Biochemist: The target is a bacterial TIR domain-containing protein: MARAQVFISYSGHDAFEANLLQYAIETMLAAEGVTAWAYQRDQARSEKDIAAALKQNVRESIATIFLVSPATLEGGAAQWMELAYADAFEVKTFILLHHLEYRELRAREHGVPPLLIASQCNAALEWKNIVGDIRSLVRGVHHP

The starting binder is a nanobody, numbered sequentially rather than by an antibody scheme: EVQLVESGGGLVQAGGSLRLSCVASGITISDFPMAWYRQPPGNERDWVATIVDDKTRYADSVKGRFTVSRDNAKNTLYLQMNSLEPEDTATYYCWDFFSGIWGQGTLVTVSS

Structure prediction before any mutation:
């Protein structure tokens, strides 16, 4: 069963941006009881099977946010796996572009998963639209 | 070009107070989440506080002692630091969600 958890997928080069996004989501959606899970803050040091833990955290989430940047395009293999998990588990996926425009993403015919190209992307300034959509999703799952 | 310029650091005795400023240009700070981070000597940068619209959140180690605020007309973020402890010694940085650029920071040294 999905929880009121949001999974944040990011390149290690974007760790500070992801950390700030994590706290921003939790701040904006505190009243709805939403938490955001991000590897750097939340992955237990004692965990021995990191891949299984990541897969389970995606599965348990009500939504995922994929922070996609130039660093993602150059070395985002882990993010691609997490995107595939979210798709397979039918977990709602939001794409948030960071220092990258959609036309730049679309212009890349190779090395970018077709699933990402087909996804509706959000520009940096539209990040609050993602918050609004998550709020609606949580309220549709949970009763007051 | 986005720039974030931190100032207001200095040497202060334990129990004292300082107010840090972060003047932004090239972005409108009210459009984005903003945060303060700090880097203690020999350590990694740690999150201190976040402000999103009028909502704030603080690391447990500073809660009740530090207050983040902003003046949108001056495009400036503030960190009021009270009851300072030697463990608060660090270089302090402001950060916006999308800039990708760290400034030089402002050094706070708390002596016992």

Where does it sit?

Structural biologist: On a largely helical surface, where the target's Phe16, Leu20, Tyr23, Ala24, Met28 and Trp127 offer hydrophobic contacts and Glu17, Glu26 and Lys128 supply charges. Target loop residues His99, Ala124 and Leu125 extend the site. All structures and outcomes here are computed, so they are plausible guesses rather than measurements.

Biochemist: In CDR2, binder Arg57 forms a salt bridge with target Glu26. Would you expect R57K to loosen the hold?

Structural biologist: No, the predicted hold is about the same, so the starting design remains the incumbent, our best so far. Lysine rests against target Tyr23 instead, suggesting that the bridge is dispensable.

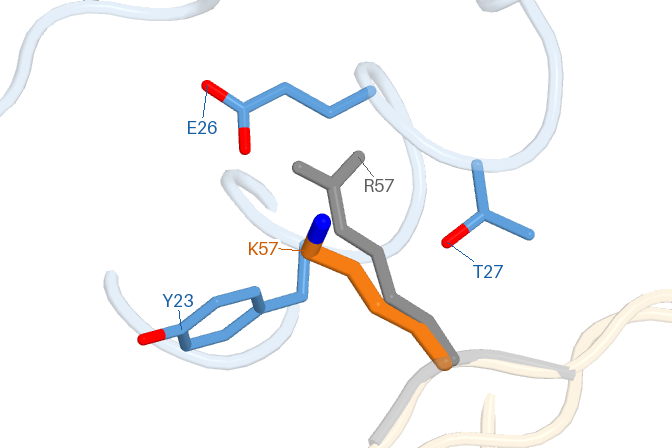
R57K, with the old side chain gray, the new one orange, and target Tyr23, Glu26 and Thr27 blue. Dashes in these pictures mark polar contacts in a single prediction; the text goes by what most predictions agree on, which may be fewer bonds.

Biochemist: In CDR1, binder Pro33 lies against target Leu20, Ala24 and Trp127. Would P33Q be a gain or a loss?

Structural biologist: A large predicted loss. No reliable placement emerges, probably because a polar amide suits this hydrophobic patch poorly.

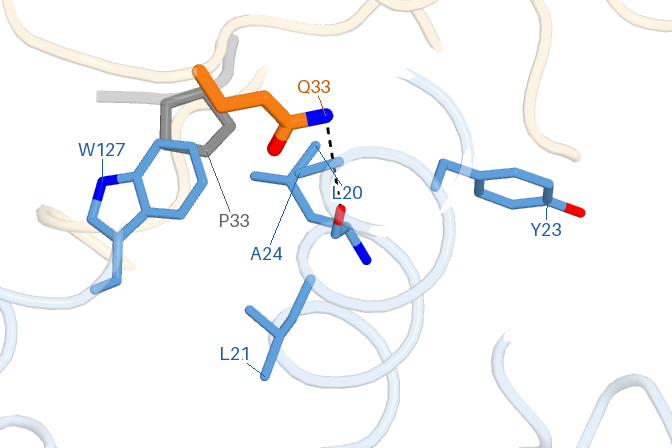
P33Q beside target Leu20, Ala24 and Trp127.

Biochemist: Binder Lys55, in CDR2, grazes target Thr27 and Met28. Does K55R tighten or loosen the modelled complex?

Structural biologist: Neither, so the incumbent stays. Arginine hydrogen-bonds to the target's Met28 backbone but approaches its Arg135, and repulsion may cancel the benefit.

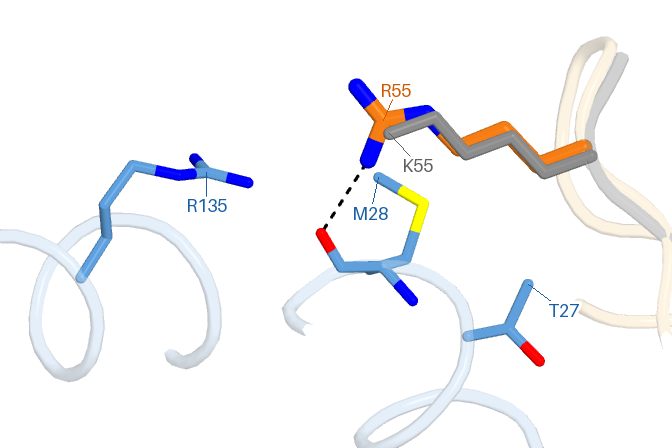
K55R with target Thr27, Met28 and Arg135.

Biochemist: Back to binder Arg57, paired with target Glu26. Does the R57Y variant bind more tightly or more loosely than the incumbent?

Structural biologist: More loosely, in the prediction, although tyrosine contacts target Tyr23 and hydrogen-bonds to Thr27. Since lysine is tolerated, positive charge or flexibility may matter more than the bridge itself.

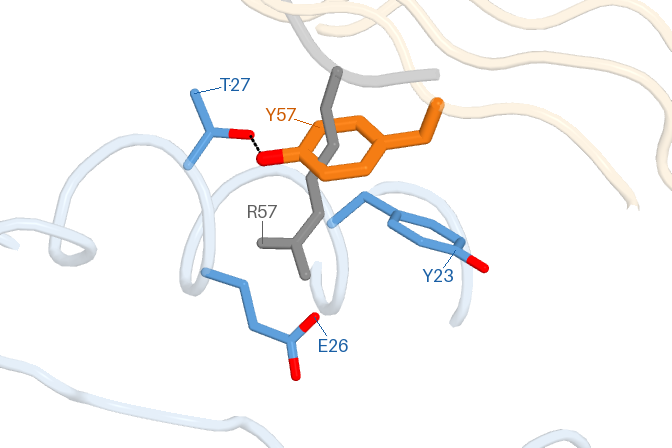
R57Y with target Tyr23, Glu26 and Thr27.

Biochemist: Binder Ala35, in CDR1, touches target Leu20. Does A35I favour binding or disfavour it?

Structural biologist: It strongly disfavours predicted binding, and the binder's position becomes uncertain. There is probably little room for more than alanine's methyl group.

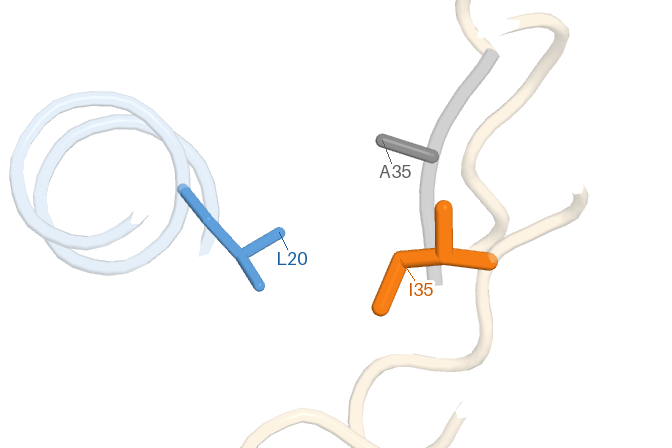
A35I beside target Leu20.

Biochemist: Binder Thr50, in CDR2, also meets target Leu20. Does binding survive T50W intact?

Structural biologist: No, it is predicted to weaken. There is no dependable bound structure to inspect, but the bulky indole may crowd the target helix.

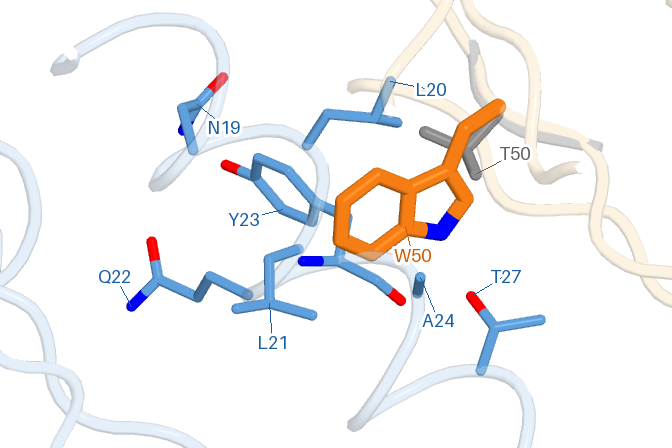
T50W laid onto the earlier design's pose, near target Asn19, Leu20 and Tyr23.

Biochemist: In CDR3, binder Ser99 only brushes target His99. Would you expect S99K to loosen the hold?

Structural biologist: No, the computed hold hardly changes, and serine stays. Lysine lies against target His99, with a backbone hydrogen bond, but these added contacts bring no evident benefit.

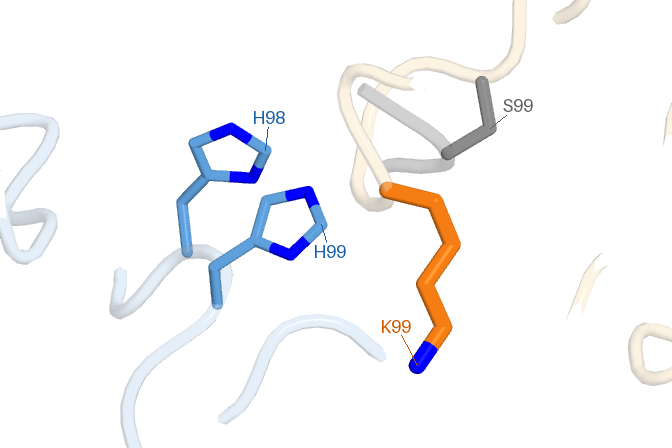
S99K with target His98 and His99.

Biochemist: Also in CDR3, binder Phe97 contacts target Glu17, Leu21 and Leu96, while binder Phe98 contacts target His98 and Ala124 and makes a backbone hydrogen bond to His99. Would F97K with F98L be a gain or a loss?

Structural biologist: A large computed loss, with no convincing bound arrangement. Removing both rings and bringing charge to a partly hydrophobic surface could each hurt; this step cannot separate the substitutions.

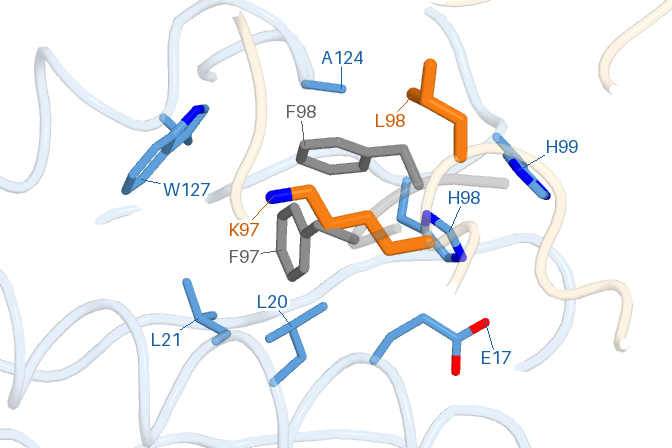
F97K and F98L laid onto the earlier design's pose, near target Glu17, Leu21, His98 and Ala124.

Biochemist: Binder Pro33 meets target Leu20, Ala24 and Trp127, and binder Trp95, in CDR3, meets target Phe16 and Glu17. Does P33V with W95Y tighten or loosen the complex?

Structural biologist: It loosens the modelled complex. Valine keeps proline's partners, and tyrosine adds a hydrogen bond to target Glu17, but binder Asp31 loses target Leu125 and Trp127, and binder Phe97 loses target Leu96. Either substitution might be shifting the loops.

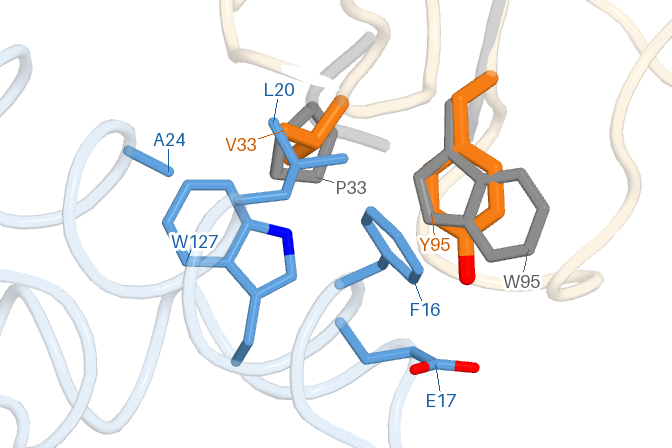
P33V and W95Y with target Phe16, Glu17, Leu20, Ala24 and Trp127.

Biochemist: In CDR1, binder Asp31 touches target Leu125 and makes a backbone hydrogen bond to Trp127, which binder Pro33 also contacts. Does D31I with P33L bind more tightly or more loosely?

Structural biologist: More tightly, by prediction, and both substitutions enter the incumbent. Binder Leu33 meets target Leu20, Ala24 and Trp127, while binder Ile31 gives up aspartate's contacts and just skims target Lys128. Leucine may fill the patch better, but neither substitution can take the credit alone.

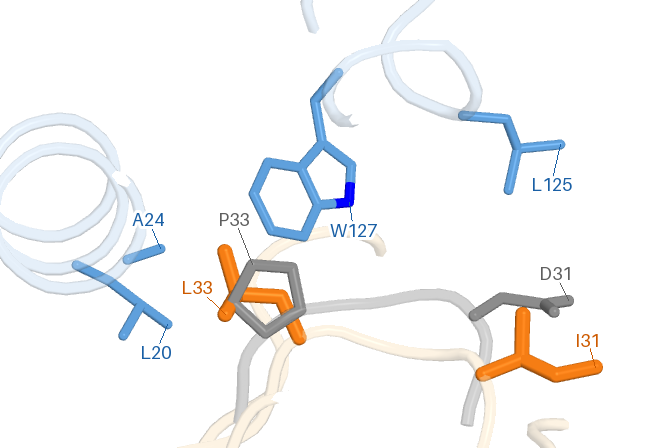
D31I and P33L with target Leu20, Ala24, Leu125 and Trp127.

Biochemist: In CDR2, binder Lys55 lightly touches target Thr27 and Met28, and binder Thr56 grazes that same threonine. Does K55G with T56H favour binding or disfavour it?

Structural biologist: The pair disfavours it in the model. Both new residues scarcely reach target Thr27, and binder Arg57 loses its recently gained contact there. Glycine might make the loop too flexible, though histidine could equally be responsible.

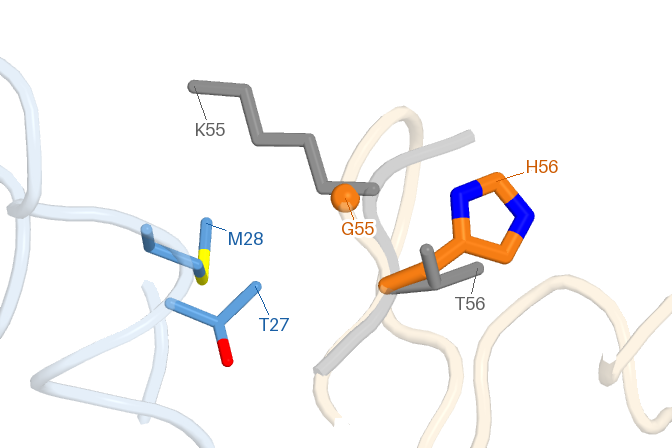
K55G and T56H with target Thr27 and Met28.

Biochemist: Binder Phe98 now rests on target Ala124 and Leu125, keeping its backbone hydrogen bond to His99. Does binding survive F98S intact?

Structural biologist: No, predicted binding weakens greatly. Serine retains only target Leu125, and binder Tyr37 loses its hydrogen bond to target Asn19. Despite new contacts elsewhere, a small polar side chain apparently cannot replace the ring against these target loops.

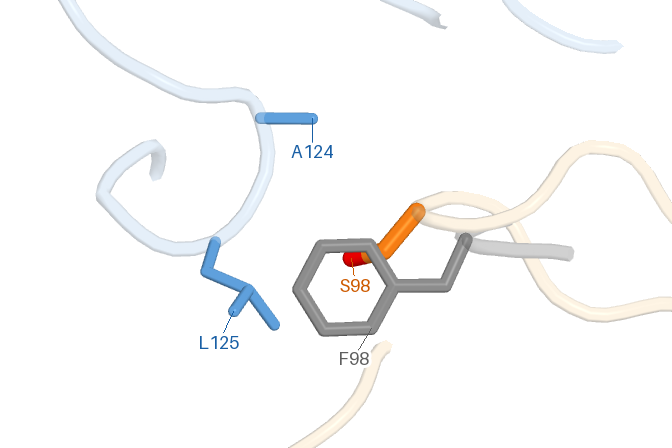
F98S with target Ala124 and Leu125.

Biochemist: Binder Leu33 covers target Leu20, Ala24 and Trp127. Would you expect L33I to loosen the hold?

Structural biologist: Yes, the predicted hold loosens. Isoleucine has the same partners, so the contacts don't explain it. Branching next to the backbone may fit less well, which would also be consistent with the valine-containing variant.

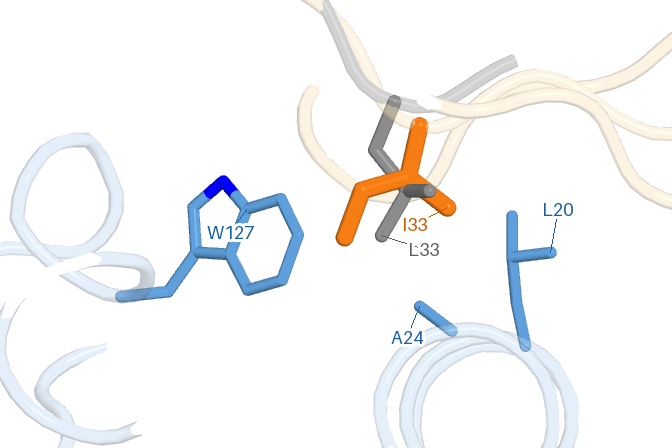
L33I with target Leu20, Ala24 and Trp127.

Biochemist: Binder Gly100, in CDR3, has no consistent contact with the target. Would G100Q be a gain or a loss?

Structural biologist: A large predicted loss, leaving the binder without a well-defined position. The loop may need a backbone conformation that glycine adopts easily, or there may be no space for a side chain.

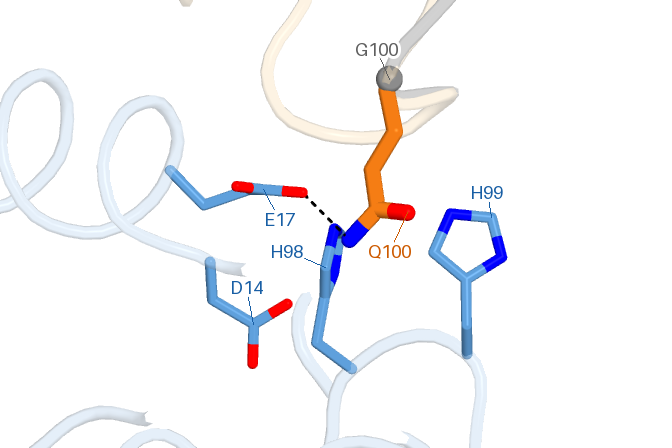
G100Q with target Asp14, Glu17, His98 and His99.

Biochemist: Binder Asp53, in CDR2, forms a salt bridge with target Lys128. Does D53E tighten or loosen the complex?

Structural biologist: It loosens the computed complex. Glutamate keeps the bridge and also lies against the lysine, so the contacts offer no explanation. Perhaps the longer side chain costs more to hold still.

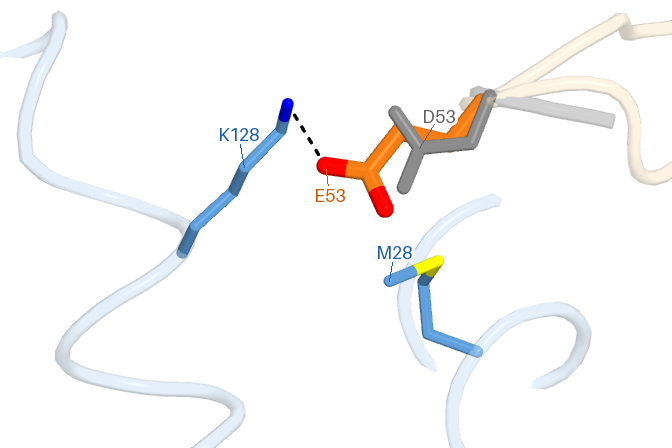
D53E with target Met28 and Lys128.

Biochemist: Return to binder Phe98, beside target His99, Ala124 and Leu125. Does the F98Y variant bind more tightly or more loosely than the incumbent?

Structural biologist: It is predicted to bind more tightly and becomes the incumbent. Tyrosine preserves those contacts and adds packing against target His99, while binder Phe97 gains target Ala124. Keeping the ring and extending it with a hydroxyl seems to improve the fit.

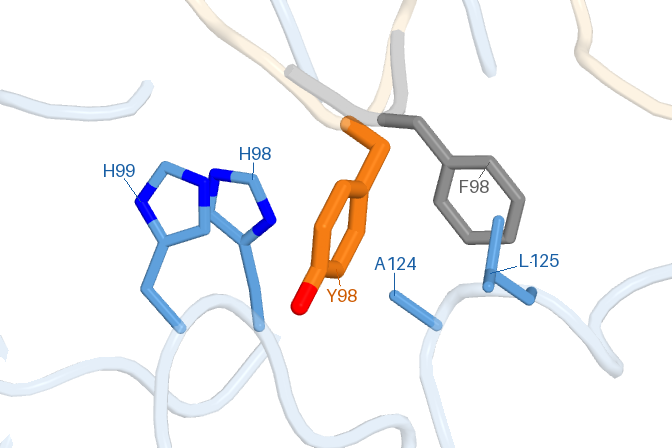
F98Y with target His98, His99, Ala124 and Leu125.

Biochemist: Binder Phe32, in CDR1, leans on target Leu125. Does F32Y favour binding or disfavour it?

Structural biologist: It favours modelled binding and is carried forward. Tyrosine meets the same leucine, with no new contact to account for the gain. Its hydroxyl might suit a partly exposed position.

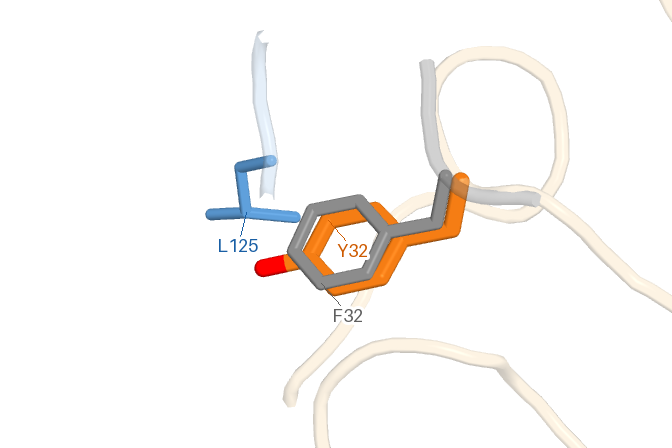
F32Y beside target Leu125.

Biochemist: Which design is best overall?

Structural biologist: The one carrying D31I, F32Y, P33L and F98Y, predicted to bind far better than the starting design, with a confidently modelled interface: EVQLVESGGGLVQAGGSLRLSCVASGITISIYLMAWYRQPPGNERDWVATIVDDKTRYADSVKGRFTVSRDNAKNTLYLQMNSLEPEDTATYYCWDFYSGIWGQGTLVTVSS

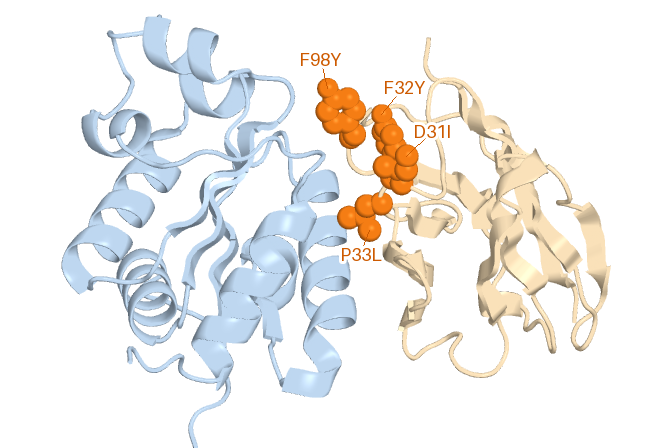
The whole final complex, with the target pale blue, the binder pale orange, and side chains that differ from the start as orange spheres.

Biochemist: So what does this target want from a binder?

Structural biologist: The predictions favour closely fitted hydrophobic cover for target Leu20, Ala24 and Trp127. That means leucine at binder position 33, introduced together with Ile31, and small residues at 35 and 50. Against the target's loops, they favour aromatic rings at binder positions 32 and 98, with tyrosine ahead of phenylalanine at both.

The binder's Trp95 and Phe97 cover target Glu17, though neither is changed alone. Its framework residues Tyr37, Arg45 and Trp102 meet target Phe16, its Trp47 meets target Tyr23, and its Val52 joins the hydrophobic patch, all without alternatives tested. Elsewhere on the binder, the predictions favour aspartate at 53, arginine or lysine at 57, and glycine at 100.

They argue against glutamine or isoleucine at binder position 33, bulk at 35 or 50, losing the ring at 98, and the K55G and T56H pair. Side-chain size and shape seem to count for more here than simply adding contacts.